The target is bacterial cyclic pyranopterin monophosphate synthase, an enzyme of molybdenum cofactor biosynthesis. Its site centres on an exposed strand edge and an adjoining short, acidic helix.

Target sequence: MSEGTRQAPGEAPFSHLDPESGASRMVDIGGKEETARTAIAGAVVQMSTGVLAQVLSQGGPKGPILEVARVAGIQAAKRAQELIPMCHSLALDCVSVDFEAHEELDQLWVRCEASCSGATGVEMEALTGASVACLTVYDMVKAVDRGMKIESLGLLEKRGGRSGVWVAEESG

Starting minibinder, 68 residues: GATVYIFRIGDYYRVAVYVRENGVRRVRSILIRIRDGRVEVIPLEEFRRIAREYKGDPSEKIEVEVLE

Backbone model:
């Protein structure tokens, strides 16, 4: 008889792992009903004086800089599970990336909204989309302003699921 | 048409005009402070410094529609 002392599984795994007590833990993950879920993430790209005006006026071989960044952000949001190891695969209903060009501040405000009907929220999809849109702007503008900074990446709002509505605290 | 929003930034108000152009909202703005019923327009250099602490625009805009 090959019998080592076996440690009984006694501890629940980390909450992002599928825990053994599925029936009693279904409320955390598998017990959630499919509901409408949305999330909005945002970030700010701080540019040097005058650079934002150039960005707004410029296009490249693949079109205007911001339209390339919009596409990249939308694509990234849809592929968040490929980039974020603990992010679950979701079929998104809608992804949008929007820009606000705050010209006196030389700031490009970037937002990504994601939505689905599902059992989990879409915060990571929104955050990933906003992030990649910002990175794409950086990549396309860096020859003019290598010192630009991507700032304030964060979740702005989520809706749906058990927690209802959450809105980030406004700083201002 | 243009849309006007007012954002609070500490003791200041940022008055912003939004114009949608080519899938991008272009925003022109000033920063003001109201004390004792008087409006002080903050110079651009100081506006930029103050606004660096502004991080988002969740839901506390005051929308004023301007018809053109």
């Amino acid at each position: 008889m090959s019998e080592g002392t076996r440690q009984a599984p006694g501890e629940a795994p980390f909450s992002h792992l599928d825990p053994e007590s599925g029936a009693s833990r279904m409320v955390d993950i598998g017990g959630k009903e499919e509901t409408a879920r949305t999330a909005i993430a945002g970030a700010v790209v701080q540019m040097s004086t005058g650079v934002l005006a150039q960005v707004l006026s410029q296009g490249g071989p693949k079109g205007p800089i911001l339209e390339v960044a919009r596409v990249a952000g939308i694509q990234a949001a849809k592929r968040a599970q490929e980039l974020i190891p603990m992010c679950h695969s979701l079929a998104l209903d809608c992804v949008s990336v929007d820009f606000e060009a705050h010209e006196e501040l030389d700031q490009l405000w970037v937002r990504c909204e994601a939505s689905c009907s599902g059992a989990t929220g879409v915060e990571m999809e929104a955050l990933t989309g906003a992030s990649v849109a910002c990175l794409t702007v950086y990549d396309m503008v860096k020859a003019v302003d290598r010192g630009m900074k991507i700032e304030s990446l964060g979740l702005l709002e989520k809706r749906g699921g058990r927690s209802g509505v959450w809105v980030a605290e406004e700083s201002g | 048409g243009a849309t006007v929003y007012i954002f609070r930034i500490g003791d200041y108000y940022r008055v912003a005009v939004y114009v949608r152009e080519n899938g991008v909202r272009r925003v022109r703005s000033i920063l003001i402070r109201i004390r004792d019923g008087r409006v002080e327009v903050i110079p651009l250099e100081e506006f930029r410094r103050i606004a660096r602490e502004y991080k988002g625009d969740p839901s506390e805009k005051i929308e004023v529609e301007v018809l053109e």

Every structure and binding outcome here is a computational prediction, not an observation.

At the start, Arg25 and Val27 in the binder's third strand pair backbone to backbone with target Phe99, Ala101 and Glu103, while the binder's helix rests against target Glu104 and Leu105. Each round changes the current lead, the best binder so far.

We begin with Arg48Lys + Gly56Leu + Asp57Pro. In the binder's helix, Arg48 forms a salt bridge with target Asp106 and a hydrogen bond to the Glu104 backbone. In the following loop, Gly56 grazes target Glu170 and Ser171, and Asp57 has no lasting partner. Is predicted binding up, down or flat?

Result: Up, and all three changes carry forward. The pose shifts, Lys48 keeps the salt bridge, binder Leu56 meets target Trp109, and Pro57 meets target Val44 and Trp109. Binder Arg14 and Ser29 gain polar contacts with target Glu104 as Arg28 loses its bridge there. Covering hydrophobic surface plausibly helps, though no change is isolated.

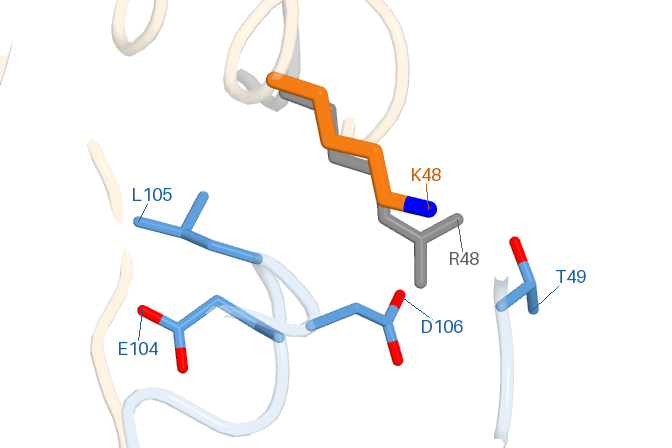
Arg48Lys, old side chain gray and new orange, with target residues including Glu104 and Asp106 in blue. Throughout, dashed lines are the polar contacts of just the one model drawn; only those that persist from model to model count as bonds in the text.

Consider Val27Thr + Arg28Lys + Leu56Ile. Val27 pairs with the target strand and leans on its His102, Arg28 brushes target Glu103 and Glu104, and binder Leu56 touches target Trp109. True or false: this variant would outperform the current lead?

Result: False, it is predicted to underperform badly. No reliable pose emerges, so the blame cannot be assigned.

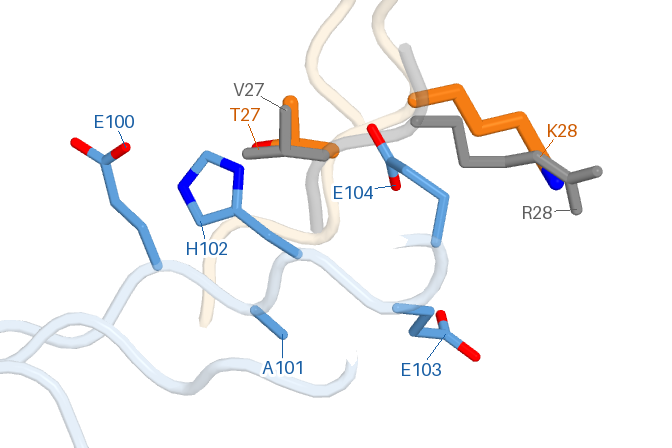
Val27Thr + Arg28Lys beside target Glu100 through Glu104.

Arg8Trp alters a residue in the binder's first strand that has no consistent target contact. Does the variant hold on more tightly?

Result: Seemingly not; its modelled grip loosens sharply. Its placement becomes uncertain, and no lost contact of Arg8 explains why.

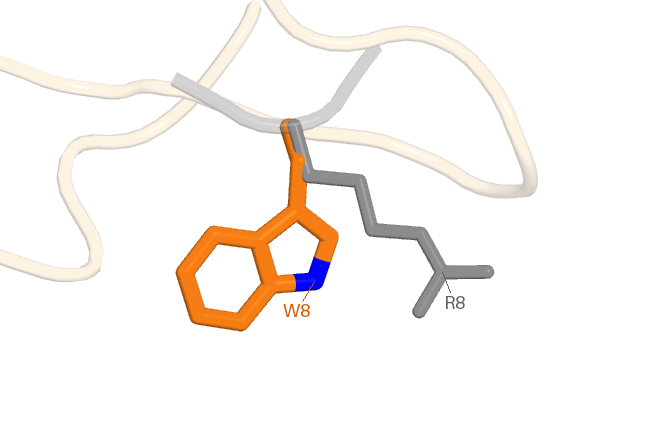
Arg8Trp, with no target residue near enough to draw.

Arg8Gln puts a smaller, neutral side chain at that same unengaged position. Is the interaction likely to be reinforced?

Result: No, it is predicted to be undermined, again without a dependable pose. Since both replacements suffer, arginine may support the binder's fold or its overall attraction to an acidic site.

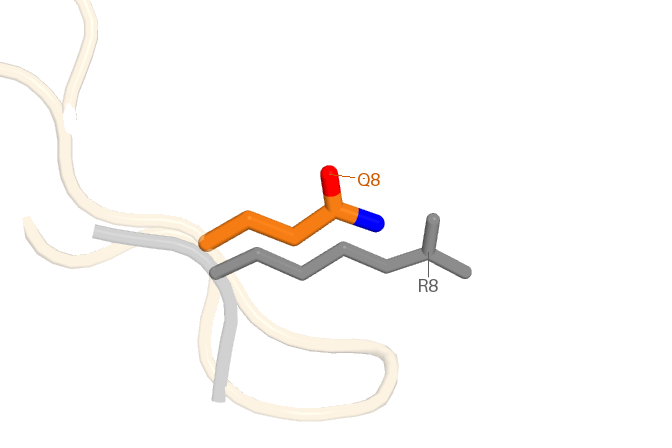
Arg8Gln, with no target residue within drawing range.

Lys48Tyr replaces the helix lysine that pairs with target Asp106. Is the variant likely to gain or lose affinity?

Result: It is expected to lose a great deal, and its position is unresolved. Arginine and lysine both bridge to that aspartate, so positive charge probably matters here.

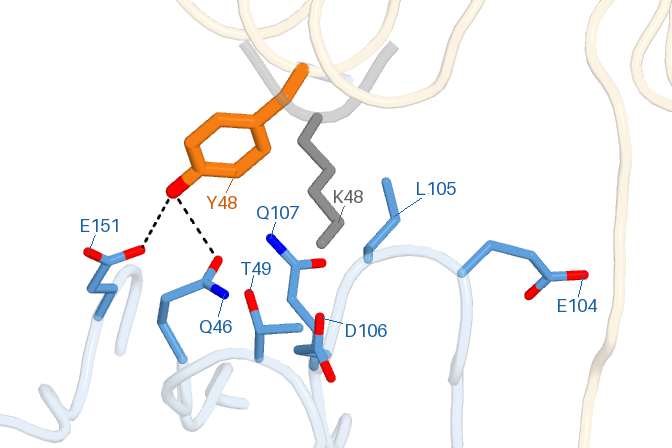
Lys48Tyr near target Gln46, Asp106 and Glu151.

In the third strand, Arg26Tyr changes a residue that lies against target Leu56 and Glu103, forming a salt bridge with the latter. Does computed binding go up, down or stay flat?

Result: Far down, with no trustworthy pose. Arginine offers both a nonpolar stem and a charged tip, and tyrosine presumably cannot do both jobs.

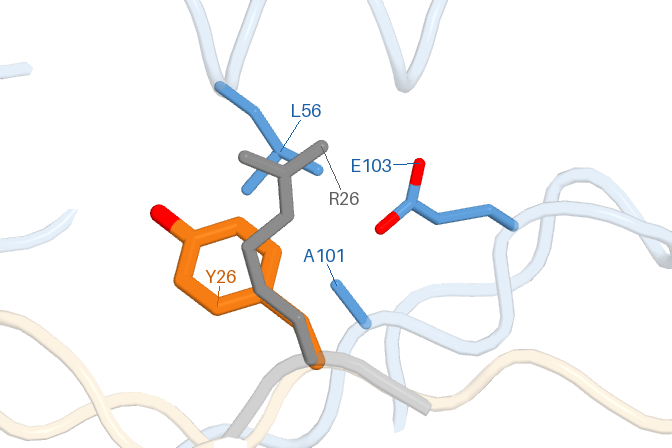
Arg26Tyr laid onto the earlier design's pose, with target Leu56, Ala101 and Glu103.

Now take Arg8His + Val27Arg + Glu60His. Arg8 has no regular partner, Val27 pairs with the target strand beside its His102, and loop residue Glu60 skims target Glu170. True or false: this combination would beat the current lead?

Result: False, it is predicted to fall far behind, and it cannot be placed reliably. Losing a strand-favoring valine may hurt, but so may losing Arg8.

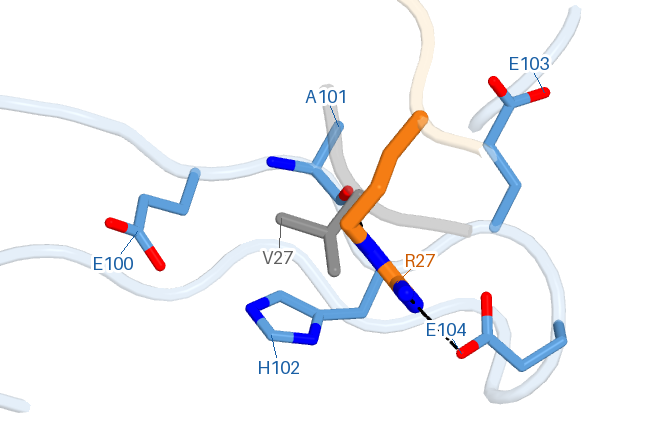
Val27Arg alongside target Glu100 through Glu104.

Ser59Ala removes a hydroxyl from a loop residue in faint contact with target Glu169 and Glu170. Does this tighten the binder's hold?

Result: Seemingly not; the computed grip loosens. Ala59 finds no stable partner, the pose shifts, and binder Arg14 and Ser29 lose side-chain bonds to target Glu104. The cost may therefore be indirect.

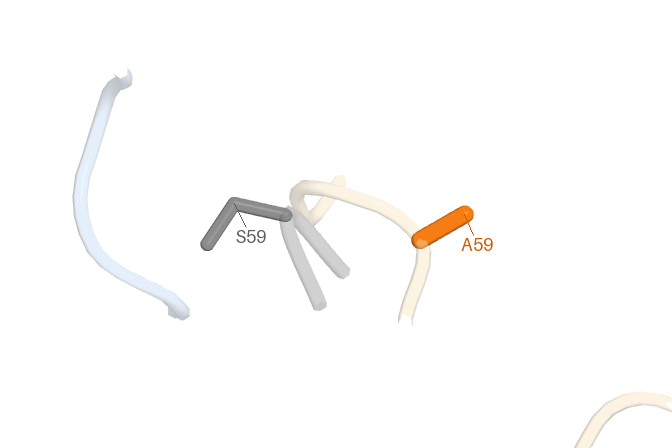
Ser59Ala, with the old binder laid onto the new pose and no target residue close enough to show.

This round brings Arg28Leu + Glu60Thr. Strand residue Arg28 only brushes target Glu103 and Glu104, as Glu60 does target Glu170. Is the pair likely to reinforce the interaction?

Result: No, it is expected to undermine it. Leu28 scarcely reaches target Glu104, and although Thr60 settles against target Glu170, the pose shifts and binder Pro57 leaves target Trp109. That loss, or removing a positive charge near glutamates, could be responsible.

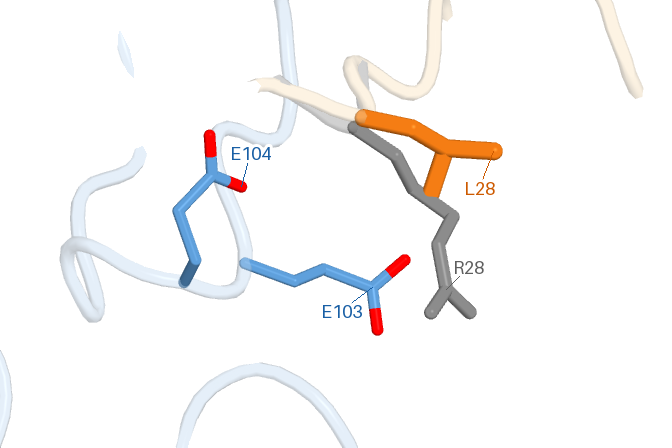
Arg28Leu with target Glu103 and Glu104.

Ser29Tyr enlarges a third-strand residue that hydrogen-bonds to target Glu104 through both backbone and side chain. Would you expect affinity to be gained or lost?

Result: Lost, and heavily, in the prediction. No convincing pose remains, perhaps because the ring cannot fit where serine does.

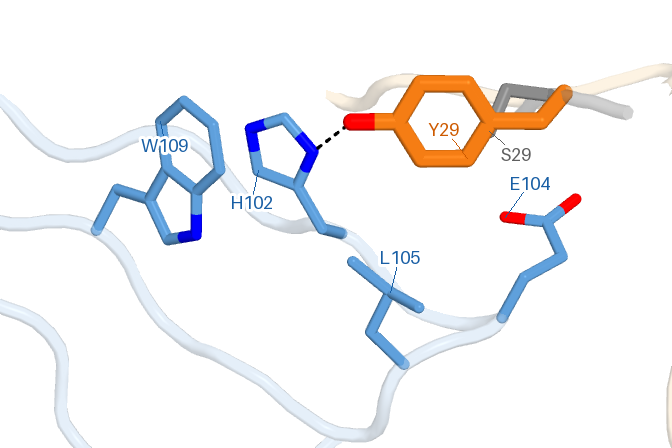
Ser29Tyr among target His102, Glu104, Leu105 and Trp109.

Next comes Arg25Gln. Binder Arg25 pairs with the backbone of target Phe99 and Ala101, while its side chain lies along target Glu100 in a salt bridge. Is predicted binding up, down or flat?

Result: Flat, so the current lead stays. In a shifted pose, Gln25 keeps the backbone bonds and the packing, suggesting that the salt bridge adds little overall.

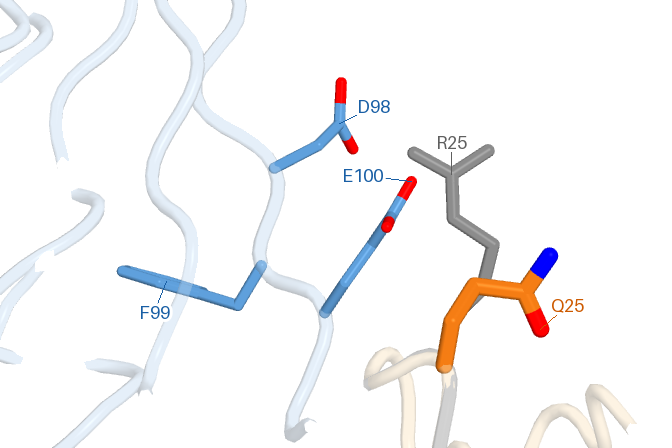
Arg25Gln beside target Asp98, Phe99 and Glu100.

Pro57Leu + Pro58Tyr replaces two loop prolines. Pro57 touches target Val44 and Trp109, whereas Pro58 has no persistent contact. True or false: this variant would outperform the current lead?

Result: True, it is predicted to bind better, and both changes are kept. As the pose shifts, Leu57 covers target Gly42, Ala43, Val44, Trp109 and Leu156. Tyr58 hydrogen-bonds to the backbone of target Ser152 and Gly154 and rests against Ser152, Leu156 and Ala168. Together they appear to fill this largely nonpolar patch more completely.

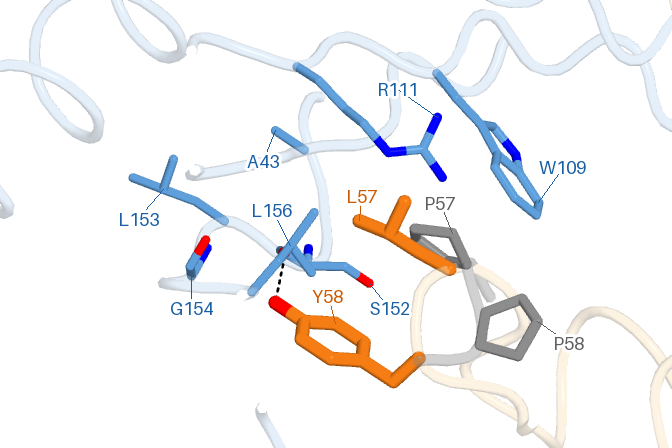
Pro57Leu + Pro58Tyr with target Ala43, Trp109, Ser152, Gly154 and Leu156.

Arg25Phe revisits the strand-pairing arginine, which bridges to target Glu100 but also sits near the positive target Arg111. Does this variant hold on more tightly?

Result: Seemingly yes, as modelled, and it becomes the current lead. Phe25 preserves the backbone bonds and lies against target Glu100 without the charge repulsion. Glutamine also removes the charge yet only ties, albeit in an earlier lead, so the ring's packing or strand preference may contribute.

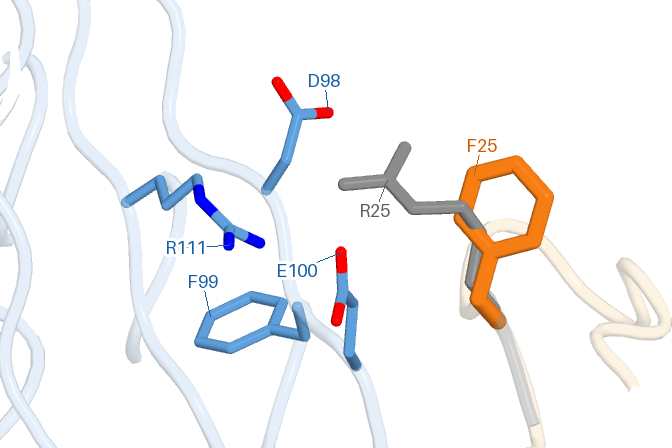
Arg25Phe near target Phe99, Glu100 and Arg111.

In the binder's second strand, Arg14Tyr replaces a residue that hydrogen-bonds to target His102 and bridges to Glu104. Is the interaction likely to be reinforced?

Result: No, it is predicted to weaken. The binder adopts a different pose, with Tyr14 just grazing target Leu83. The rigid ring may fit poorly in the original arrangement.

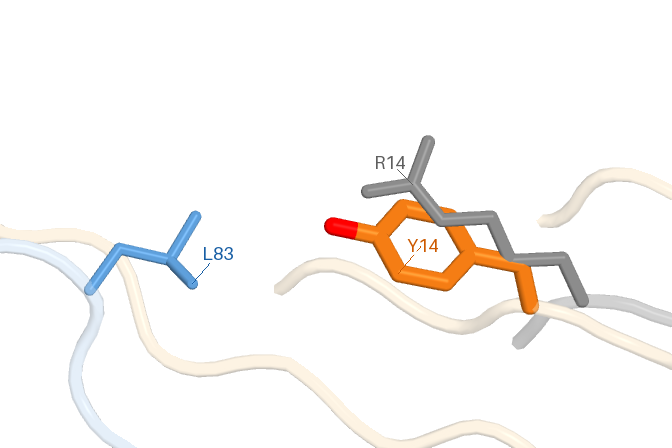
Arg14Tyr with target Leu83, the old binder laid onto the new pose.

Leu57Ile reshapes the loop side chain covering target Gly42, Ala43, Val44, Trp109 and Leu156. Is affinity likely to rise or fall?

Result: Likely neither; predicted affinity holds, and leucine stays. Ile57 misses target Leu156 and binder Tyr58 loses its packing against target Ser152, but apparently enough of the patch remains covered.

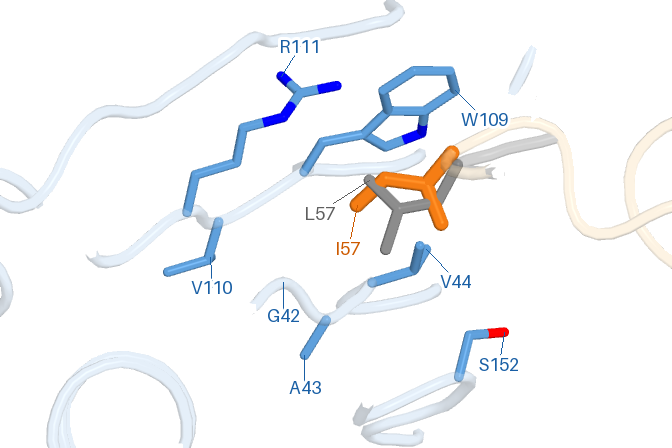
Leu57Ile with target Gly42, Ala43, Val44 and Trp109.

Arg14Met puts a flexible, uncharged chain in place of the arginine bonded to target His102 and Glu104. Is computed binding up, down or flat?

Result: Up, and the change is kept. Met14 itself only brushes target Leu105. Elsewhere, binder Phe7 reaches target Trp109 and binder Arg28 regains its packing and salt bridge with target Glu104, while binder Ser29 and Phe47 each lose a contact with that glutamate. Methionine may let its neighbors settle in a way that tyrosine does not.

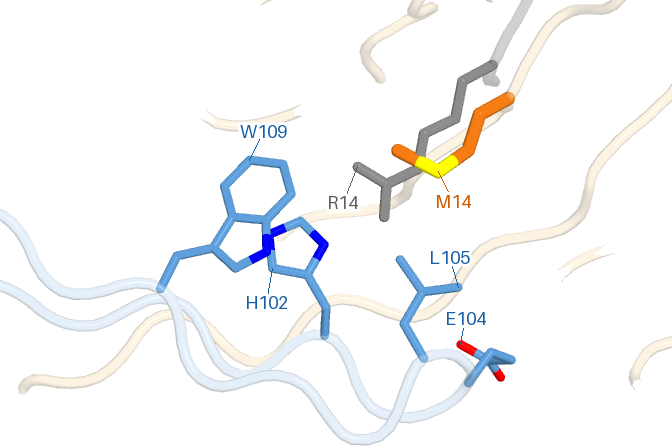
Arg14Met near target His102, Glu104, Leu105 and Trp109.

The best design carries Arg14Met + Arg25Phe + Arg48Lys + Gly56Leu + Asp57Leu + Pro58Tyr. It is predicted to bind far better than the start, with a confidently modelled interface.

Final sequence: GATVYIFRIGDYYMVAVYVRENGVFRVRSILIRIRDGRVEVIPLEEFKRIAREYKLLYSEKIEVEVLE

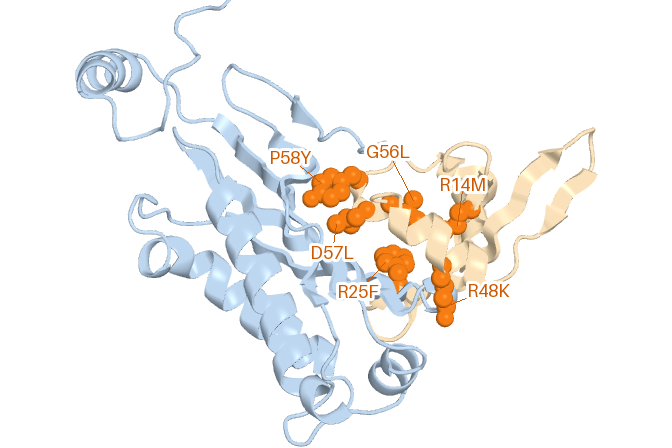
The final complex, target pale blue and binder pale orange, with side chains that differ from the start as orange spheres.

What, then, does this target want? The predictions favor a strand paired to its exposed edge through binder positions 25 and 27, with phenylalanine and valine there and a small serine at 29. They favor positive side chains at binder 26, 28 and 48, facing target Glu103, Glu104 and Asp106, and flexible methionine at binder 14. In the binder's loop, they favor leucine at 56 and leucine or isoleucine at 57 over target Trp109, with tyrosine at 58 reaching the target backbone. They argue against tyrosine at binder 14, 26, 29 or 48, and against assuming that binder Arg8 or Ser59 is free to change because it makes little direct contact.